# Side-chain preferences of a minibinder against a YCII-related domain

A single tryptophan stands out in the binding site of the target, a YCII-related domain-containing protein from Pseudomonadota. It lies in a helical stretch that mixes acidic, polar and aliphatic side chains, with strand and loop residues completing the site.

Target sequence: MLYLVVLTYLRPLAEVDAQLAAHRAYLTEHYRAGHFLLSGPQDPRRGGVILARADAREIVETWVAQDPFHRAGVASYEIIGWQPLLRAAEVPECLAPAASVP

Starting binder, a helical minibinder of 75 residues: SISMAEQKEILKFLEKVDAAGENAVDYGIPEKSLKNFLKRFKKQLKETSDPEERKILKKLIKIIKKIIKIIEKAN

All structures are computed rather than measured, as is each judgement that a mutation strengthens, weakens or preserves binding. Mutations always refer to the binder. Each mutant is built on the baseline, the best design up to that point, and is compared with it.

## 1. Glu6Asn

Glu6 lies in helix 1 of the binder. The starting design cannot be placed reliably on the target, so none of its residues has assignable contacts. As a result of Glu6Asn, predicted affinity roughly holds, and the baseline stays.

Asn6 forms a hydrogen bond with target Asp55. A neutral amide should suit an acidic neighbour better than a carboxylate does, but here the contact brings no evident gain.

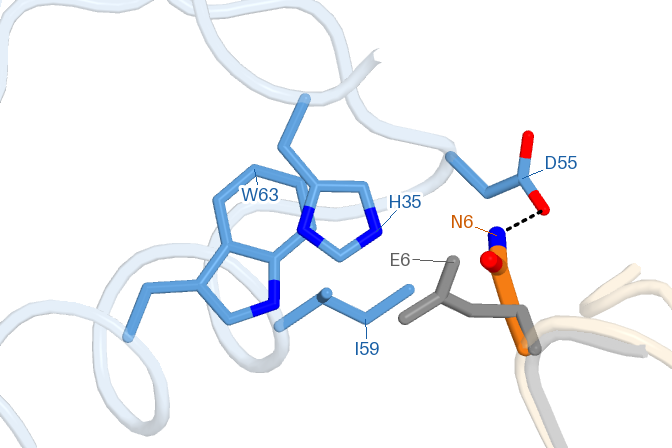
Glu6Asn, with the old side chain in gray, the new one in orange, and target His35, Asp55, Ile59 and Trp63 in blue. Throughout, dashed lines are the polar contacts of just the one model drawn; only those that persist from model to model count as bonds in the text.

## 2. Ile10Arg and Phe13Tyr

Ile10 and Phe13 are hydrophobic residues of binder helix 1 whose partners are undefined. Computed against the baseline, the double mutant is unfavorable for binding and is dropped.

It has no dependable binding mode either. Placing a charge at a hydrophobic position may be costly, but the two effects cannot be separated.

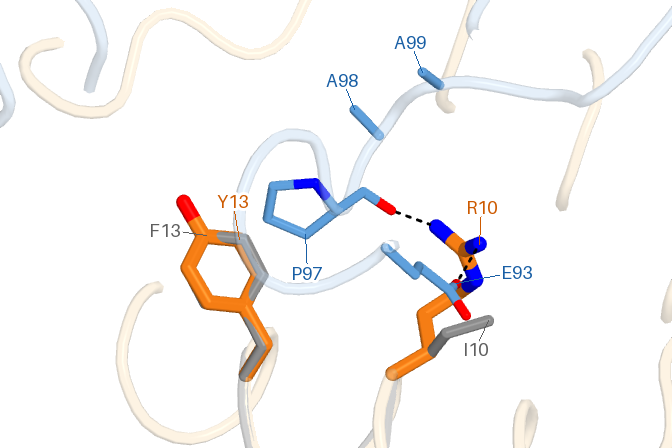
Ile10Arg and Phe13Tyr in superimposed binders, with target Glu93, Pro97, Ala98 and Ala99.

## 3. Glu9Gly and Phe37Asp

This mutant changes Glu9 in binder helix 1 and Phe37 in helix 3, both without known contacts. After the mutations, predicted affinity is lower, and neither is kept.

The interface remains unresolved. Glycine can destabilize a helix and aspartate could be repelled by an acidic site, so either might contribute.

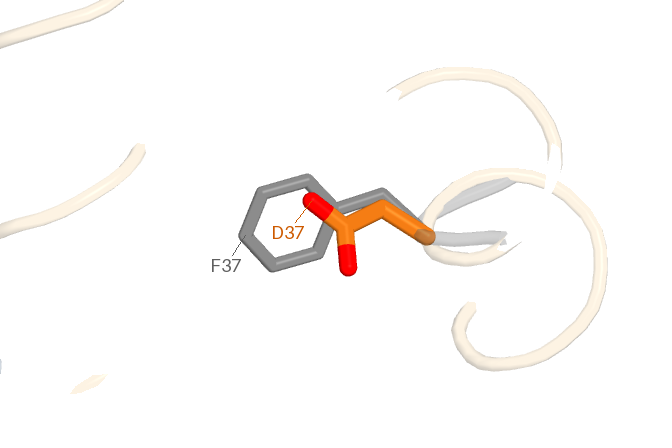
Phe37Asp in superimposed binders, with no target residue near enough to draw.

## 4. Phe13Ser and Ser33Tyr

The binder loses a ring at position 13 and gains one at position 33 in helix 3, where contacts are likewise unassigned. The pair likely makes a looser binder than the baseline and is set aside.

Neither new residue can be located against the target with confidence. Lost aromatic surface and added bulk are both plausible causes.

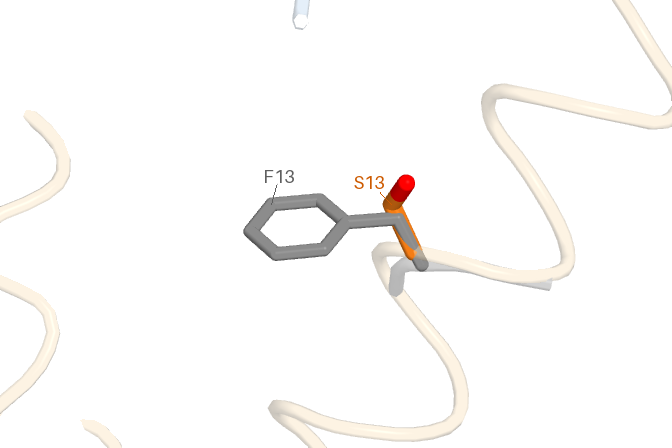
Phe13Ser in overlaid binders, with no target residue within drawing distance.

## 5. Ile2Phe and Phe13Ser

Phe13Ser is now paired with a change at Ile2, a loop residue near the binder's N terminus with no established partner. The mutant is predicted to bind less well than the baseline, which is retained.

Its placement is again uncertain. Both mutants carrying Ser13 fall behind, which suggests that the ring is useful, although neither isolates its loss.

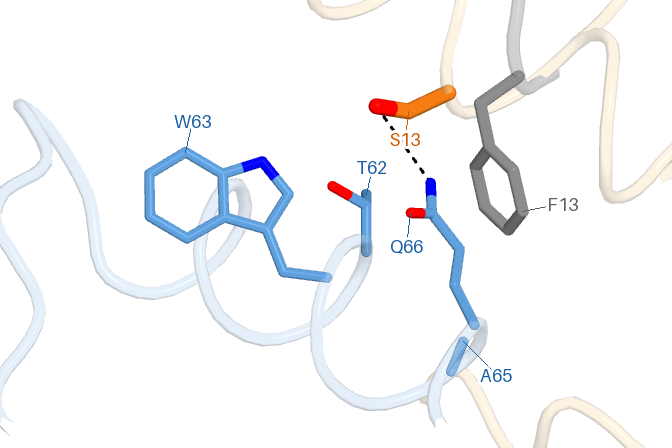
Phe13Ser with target Thr62, Trp63, Ala65 and Gln66.

## 6. Gly28Gln

The binder is altered at Gly28, a loop residue whose contacts are undetermined. Its modelled grip stays much as it was, and Gly28 remains.

No reliable interface emerges, so the contacts offer no explanation.

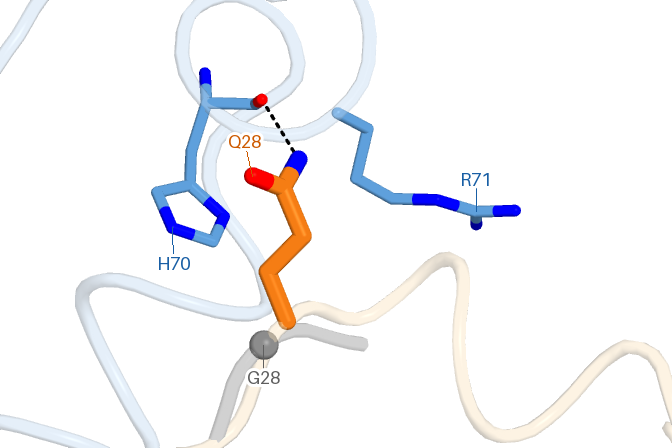
Gly28Gln with target His70 and Arg71.

## 7. Glu9Thr

Binder Glu9, still without a defined partner, becomes a shorter, uncharged residue. Predicted affinity holds as a result, and the baseline is unchanged.

The binding mode stays uncertain. Removing this one negative charge is apparently not enough to establish an interface.

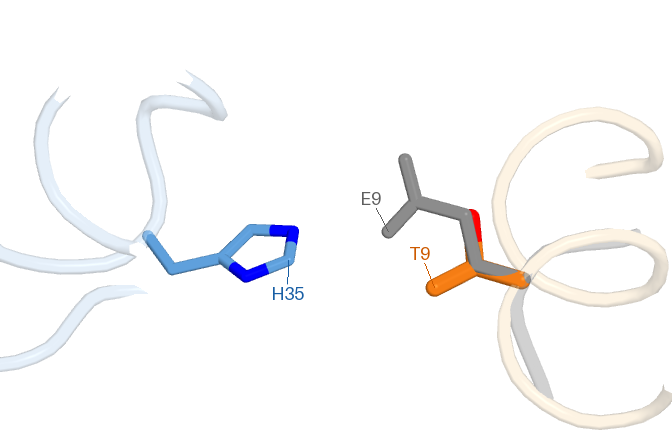
Glu9Thr with target His35.

## 8. Lys65Glu

This mutation reverses the charge of Lys65 in binder helix 4, which has no assigned contacts. The computed comparison with the baseline is essentially flat for binding, so Lys65 stays.

Glu65 has no identifiable partner either. The position may simply face away from the target.

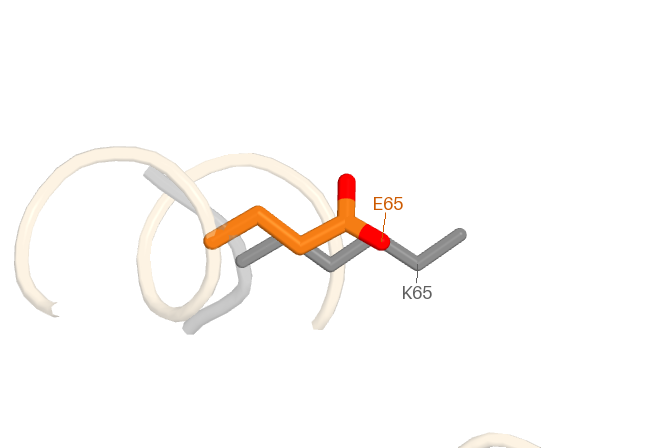
Lys65Glu, with no target residue close enough to be shown.

## 9. Ser33Thr and Phe37Leu

Ser33 and Phe37 lie about one turn apart on binder helix 3, with their contacts undefined. After both mutations, predicted affinity is far higher, and this mutant becomes the baseline.

The binder now has a well-defined position. Thr33 rests against target Glu58 and Glu61 and hydrogen-bonds to Glu61, while Leu37 also lies against Glu58. Threonine keeps a hydroxyl while adding a methyl group, and leucine may fit along the glutamate's methylene groups better than a rigid ring. Neither mutation can be credited alone.

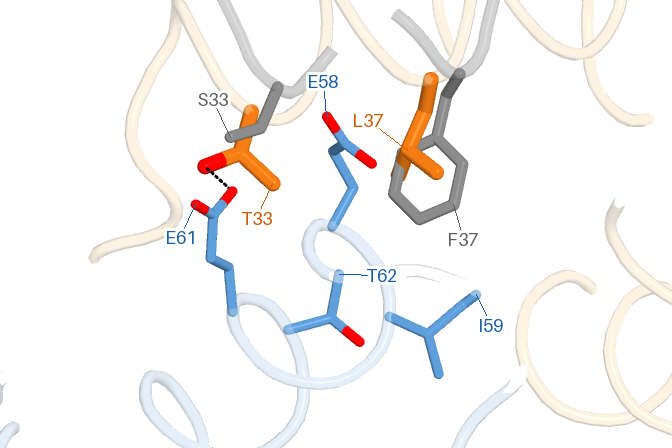
Ser33Thr and Phe37Leu with target Glu58, Ile59, Glu61 and Thr62.

## 10. Tyr27Phe

Tyr27, in binder helix 2, only grazes target Ala65 and Arg71. Tyr27Phe is expected to make the binder neither appreciably tighter nor looser, and it is not adopted.

Phe27 keeps the same faint contacts, suggesting that the hydroxyl contributes little.

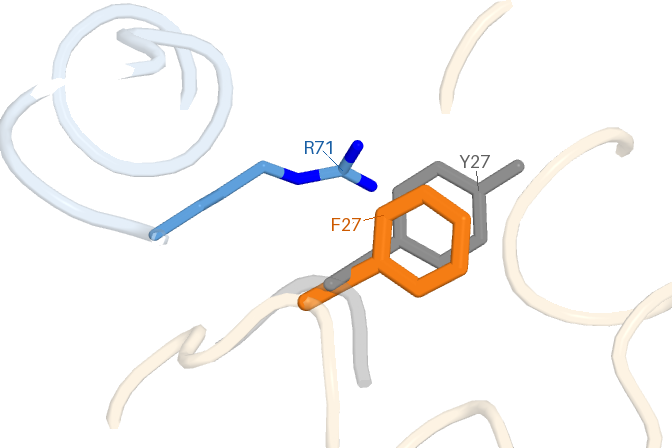
Tyr27Phe with target Arg71.

## 11. Gly28Asn and Leu37Lys

Binder Gly28 brushes target Ala65 and His70, and Leu37 sits against target Glu58. In predicted binding, the double mutant is far inferior to the baseline and is discarded.

The defined binding mode is lost. The lysine may disrupt packing, or the asparagine may alter the loop, and this mutant does not distinguish the two.

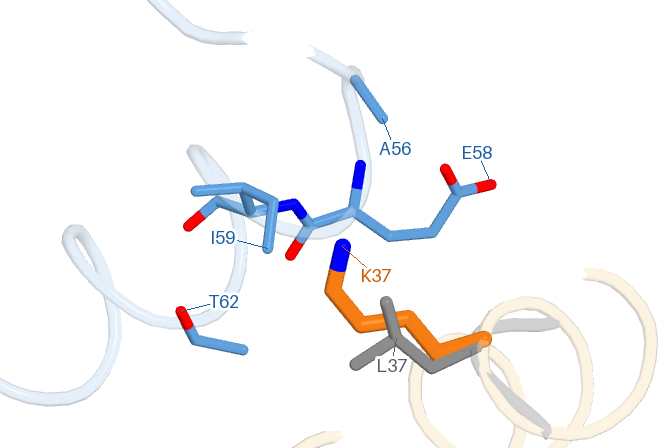
Leu37Lys in superimposed binders, with target Ala56, Glu58, Ile59 and Thr62.

## 12. Ile2Tyr

The binder is altered at Ile2, which nestles against target Asp55, Ala56 and Ile59. Its modelled grip is greatly loosened, and Ile2 is retained.

Tyr2 has no trustworthy contacts because the binder's placement becomes uncertain. This patch, where a target loop meets a helix, probably accommodates a compact aliphatic group better than a long aromatic one.

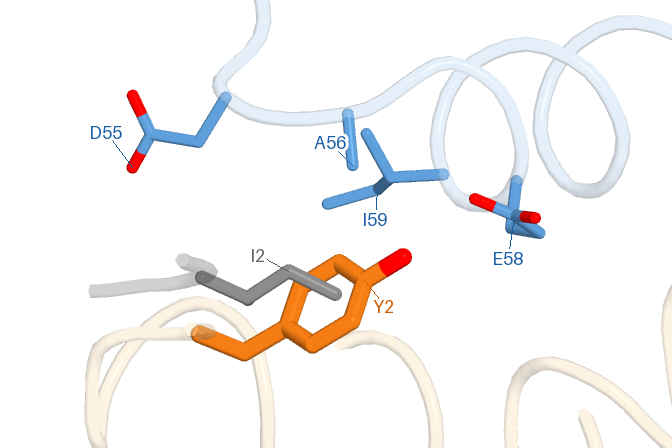
Ile2Tyr with target Asp55, Ala56, Glu58 and Ile59.

## 13. Asp26Met and Ile29Ser

Asp26 in binder helix 2 makes marginal contact with target Arg71, as does Ile29, in the following loop, with target Ala65. As a result of the mutations, predicted affinity decreases sharply, and both are dropped.

The mutant cannot be positioned reliably, and such light contacts hardly explain the loss. Ile29 may support the binder's own fold, or the charge of Asp26 may matter.

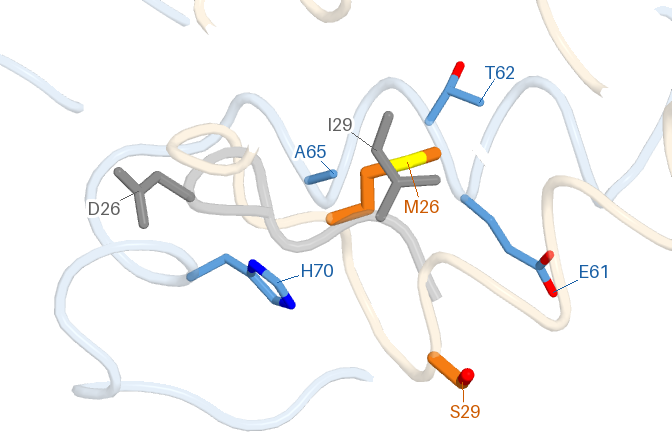
Asp26Met and Ile29Ser in overlaid binders, with target Glu61, Thr62, Ala65 and His70.

## 14. Leu37Lys

Binder Leu37, which lies against target Glu58, is now changed alone. Computed against the baseline, the outcome is strongly negative for binding, so leucine stays.

The interface again becomes undefined, showing that Leu37Lys is sufficient for a loss like that in mutant 11. Although lysine could in principle pair with glutamate, this position appears to need nonpolar packing. The result with Asp37 in mutant 3 is consistent with that reading.

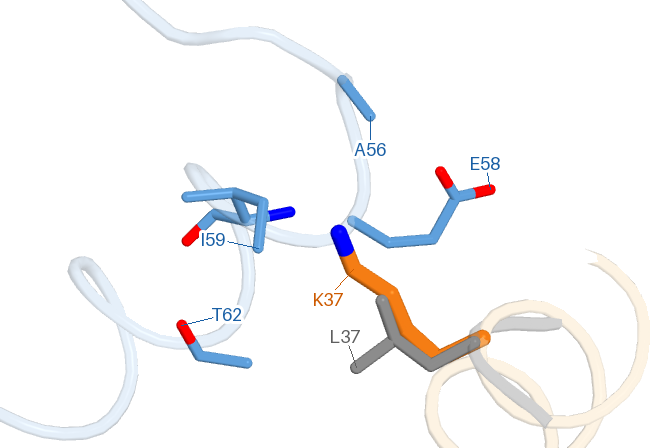
Leu37Lys in an overlay of the binders, with target Ala56, Glu58, Ile59 and Thr62.

## 15. Phe13Tyr

Binder Phe13 lies against target Thr62 and Gln66. After Phe13Tyr, predicted affinity is higher, and the mutation joins the baseline.

Tyr13 packs against Gln66 with no hydrogen bond identified, so the contacts do not fully explain the gain. A ring with a polar tip may suit this polar surface. The same mutation appears in the unfavorable mutant 2, but there it accompanies Ile10Arg and lacks Thr33 and Leu37.

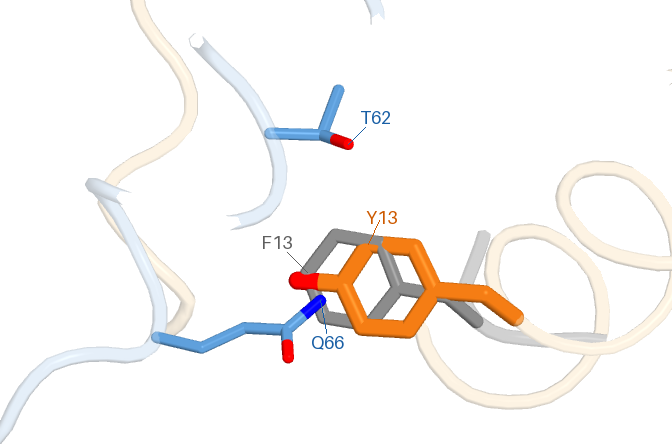
Phe13Tyr with target Thr62 and Gln66.

## 16. Glu6Gln and Ile10Leu

Binder Glu6 contacts target Ala54 and Asp55 and hydrogen-bonds to the Asp55 backbone, placing two negative charges close together. Binder Ile10 rests on target Ile59. The two mutations are predicted to make a tighter binder, and both enter the baseline.

Gln6 keeps the backbone hydrogen bond and the packing against Asp55, while Leu10 only skims target Ile59 and Thr62. Relief of charge repulsion is a plausible reason, but Gln6 is not tested alone. Glu6Asn also removes the charge yet gives no gain in the starting design, so side-chain length or the surrounding interface may matter too.

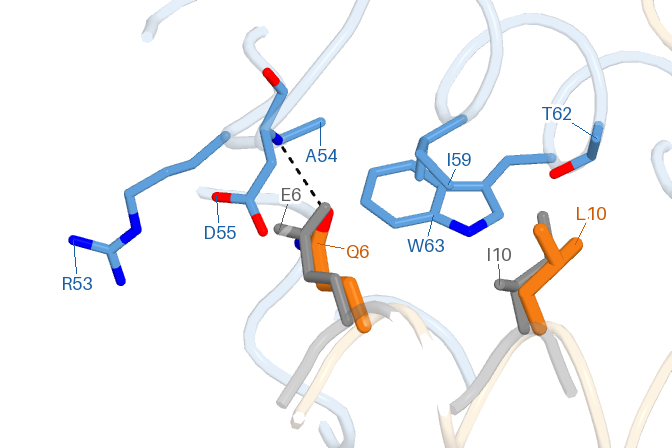
Glu6Gln and Ile10Leu with target Arg53, Ala54, Asp55, Ile59, Thr62 and Trp63.

## 17. Tyr13Asn and Arg40Tyr

Binder Tyr13 leans on target Gln66. Arg40, in binder helix 3, packs against target Ala56 and Glu58 and forms a salt bridge with the latter. The double mutant is expected to be a far poorer binder than the baseline and is not kept.

Asn13 hydrogen-bonds to Gln66, but Tyr40 makes no persistent contact with the target. The new bond presumably cannot offset losing both the ring packing and the salt bridge, whose separate costs are unknown.

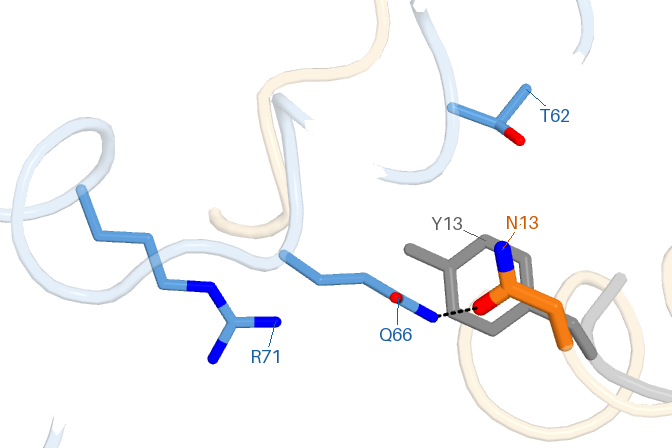
Tyr13Asn with target Thr62, Gln66 and Arg71.

## 18. Val25Thr and Asp26Glu

The binder is altered in helix 2, where Val25 has no stable target contact and Asp26 just reaches target Arg71. Its predicted grip is about the same, and the baseline stands.

Neither Thr25 nor Glu26 engages the target consistently. These peripheral changes are probably tolerated because one preserves shape and the other charge.

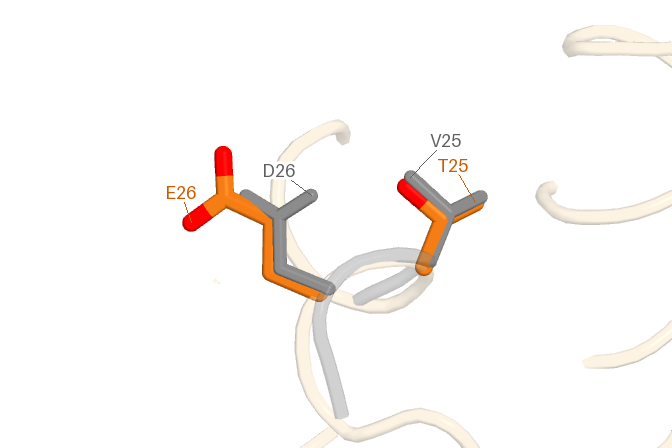
Val25Thr and Asp26Glu, with no target residue near enough to appear.

## The best design and what the target favors

The best design overall is mutant 16, which carries Glu6Gln, Ile10Leu, Phe13Tyr, Ser33Thr and Phe37Leu. It is predicted to bind far better than the starting design, and its interface is modelled with confidence.

Final sequence: SISMAQQKELLKYLEKVDAAGENAVDYGIPEKTLKNLLKRFKKQLKETSDPEERKILKKLIKIIKKIIKIIEKAN

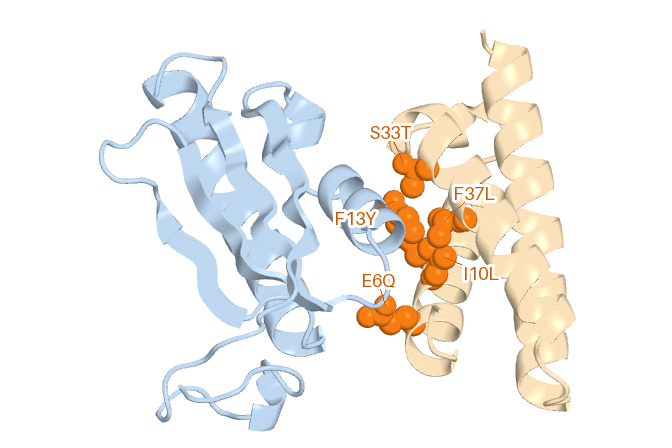
The final complex, with the target in pale blue, the binder in pale orange and the side chains that differ from the start as orange spheres.

The predictions favor an interface carried by two parts of the binder. The first is helix 3, where Thr33, Asn36, Leu37 and Arg40 all gather around target Glu58. The favored combination has a small hydroxyl-bearing residue at 33 to bond with target Glu61, an aliphatic residue at 37, and a long cation at 40 for the salt bridge.

The second is the N-terminal loop with helix 1. Aliphatic Ile2 covers target Asp55, Ala56 and Ile59, while the neutral polar residues Ser3 and Gln6 hydrogen-bond to Asp55. Binder Glu9 hydrogen-bonds to target His35, position 10 remains aliphatic, and an aromatic residue at 13, preferably tyrosine, meets target Gln66.

The predictions argue most directly against lysine at binder position 37 and tyrosine at position 2. On the evidence of paired mutations only, they also discourage small polar residues at 13, the loss of Arg40, and Asp26Met with Ile29Ser. Conservative changes in helix 2 make little difference. Acidic as the centre of this site is, it does not reward positive charge everywhere: the models favor nonpolar packing and neutral hydrogen-bond donors, with an arginine placed where it can reach target Glu58.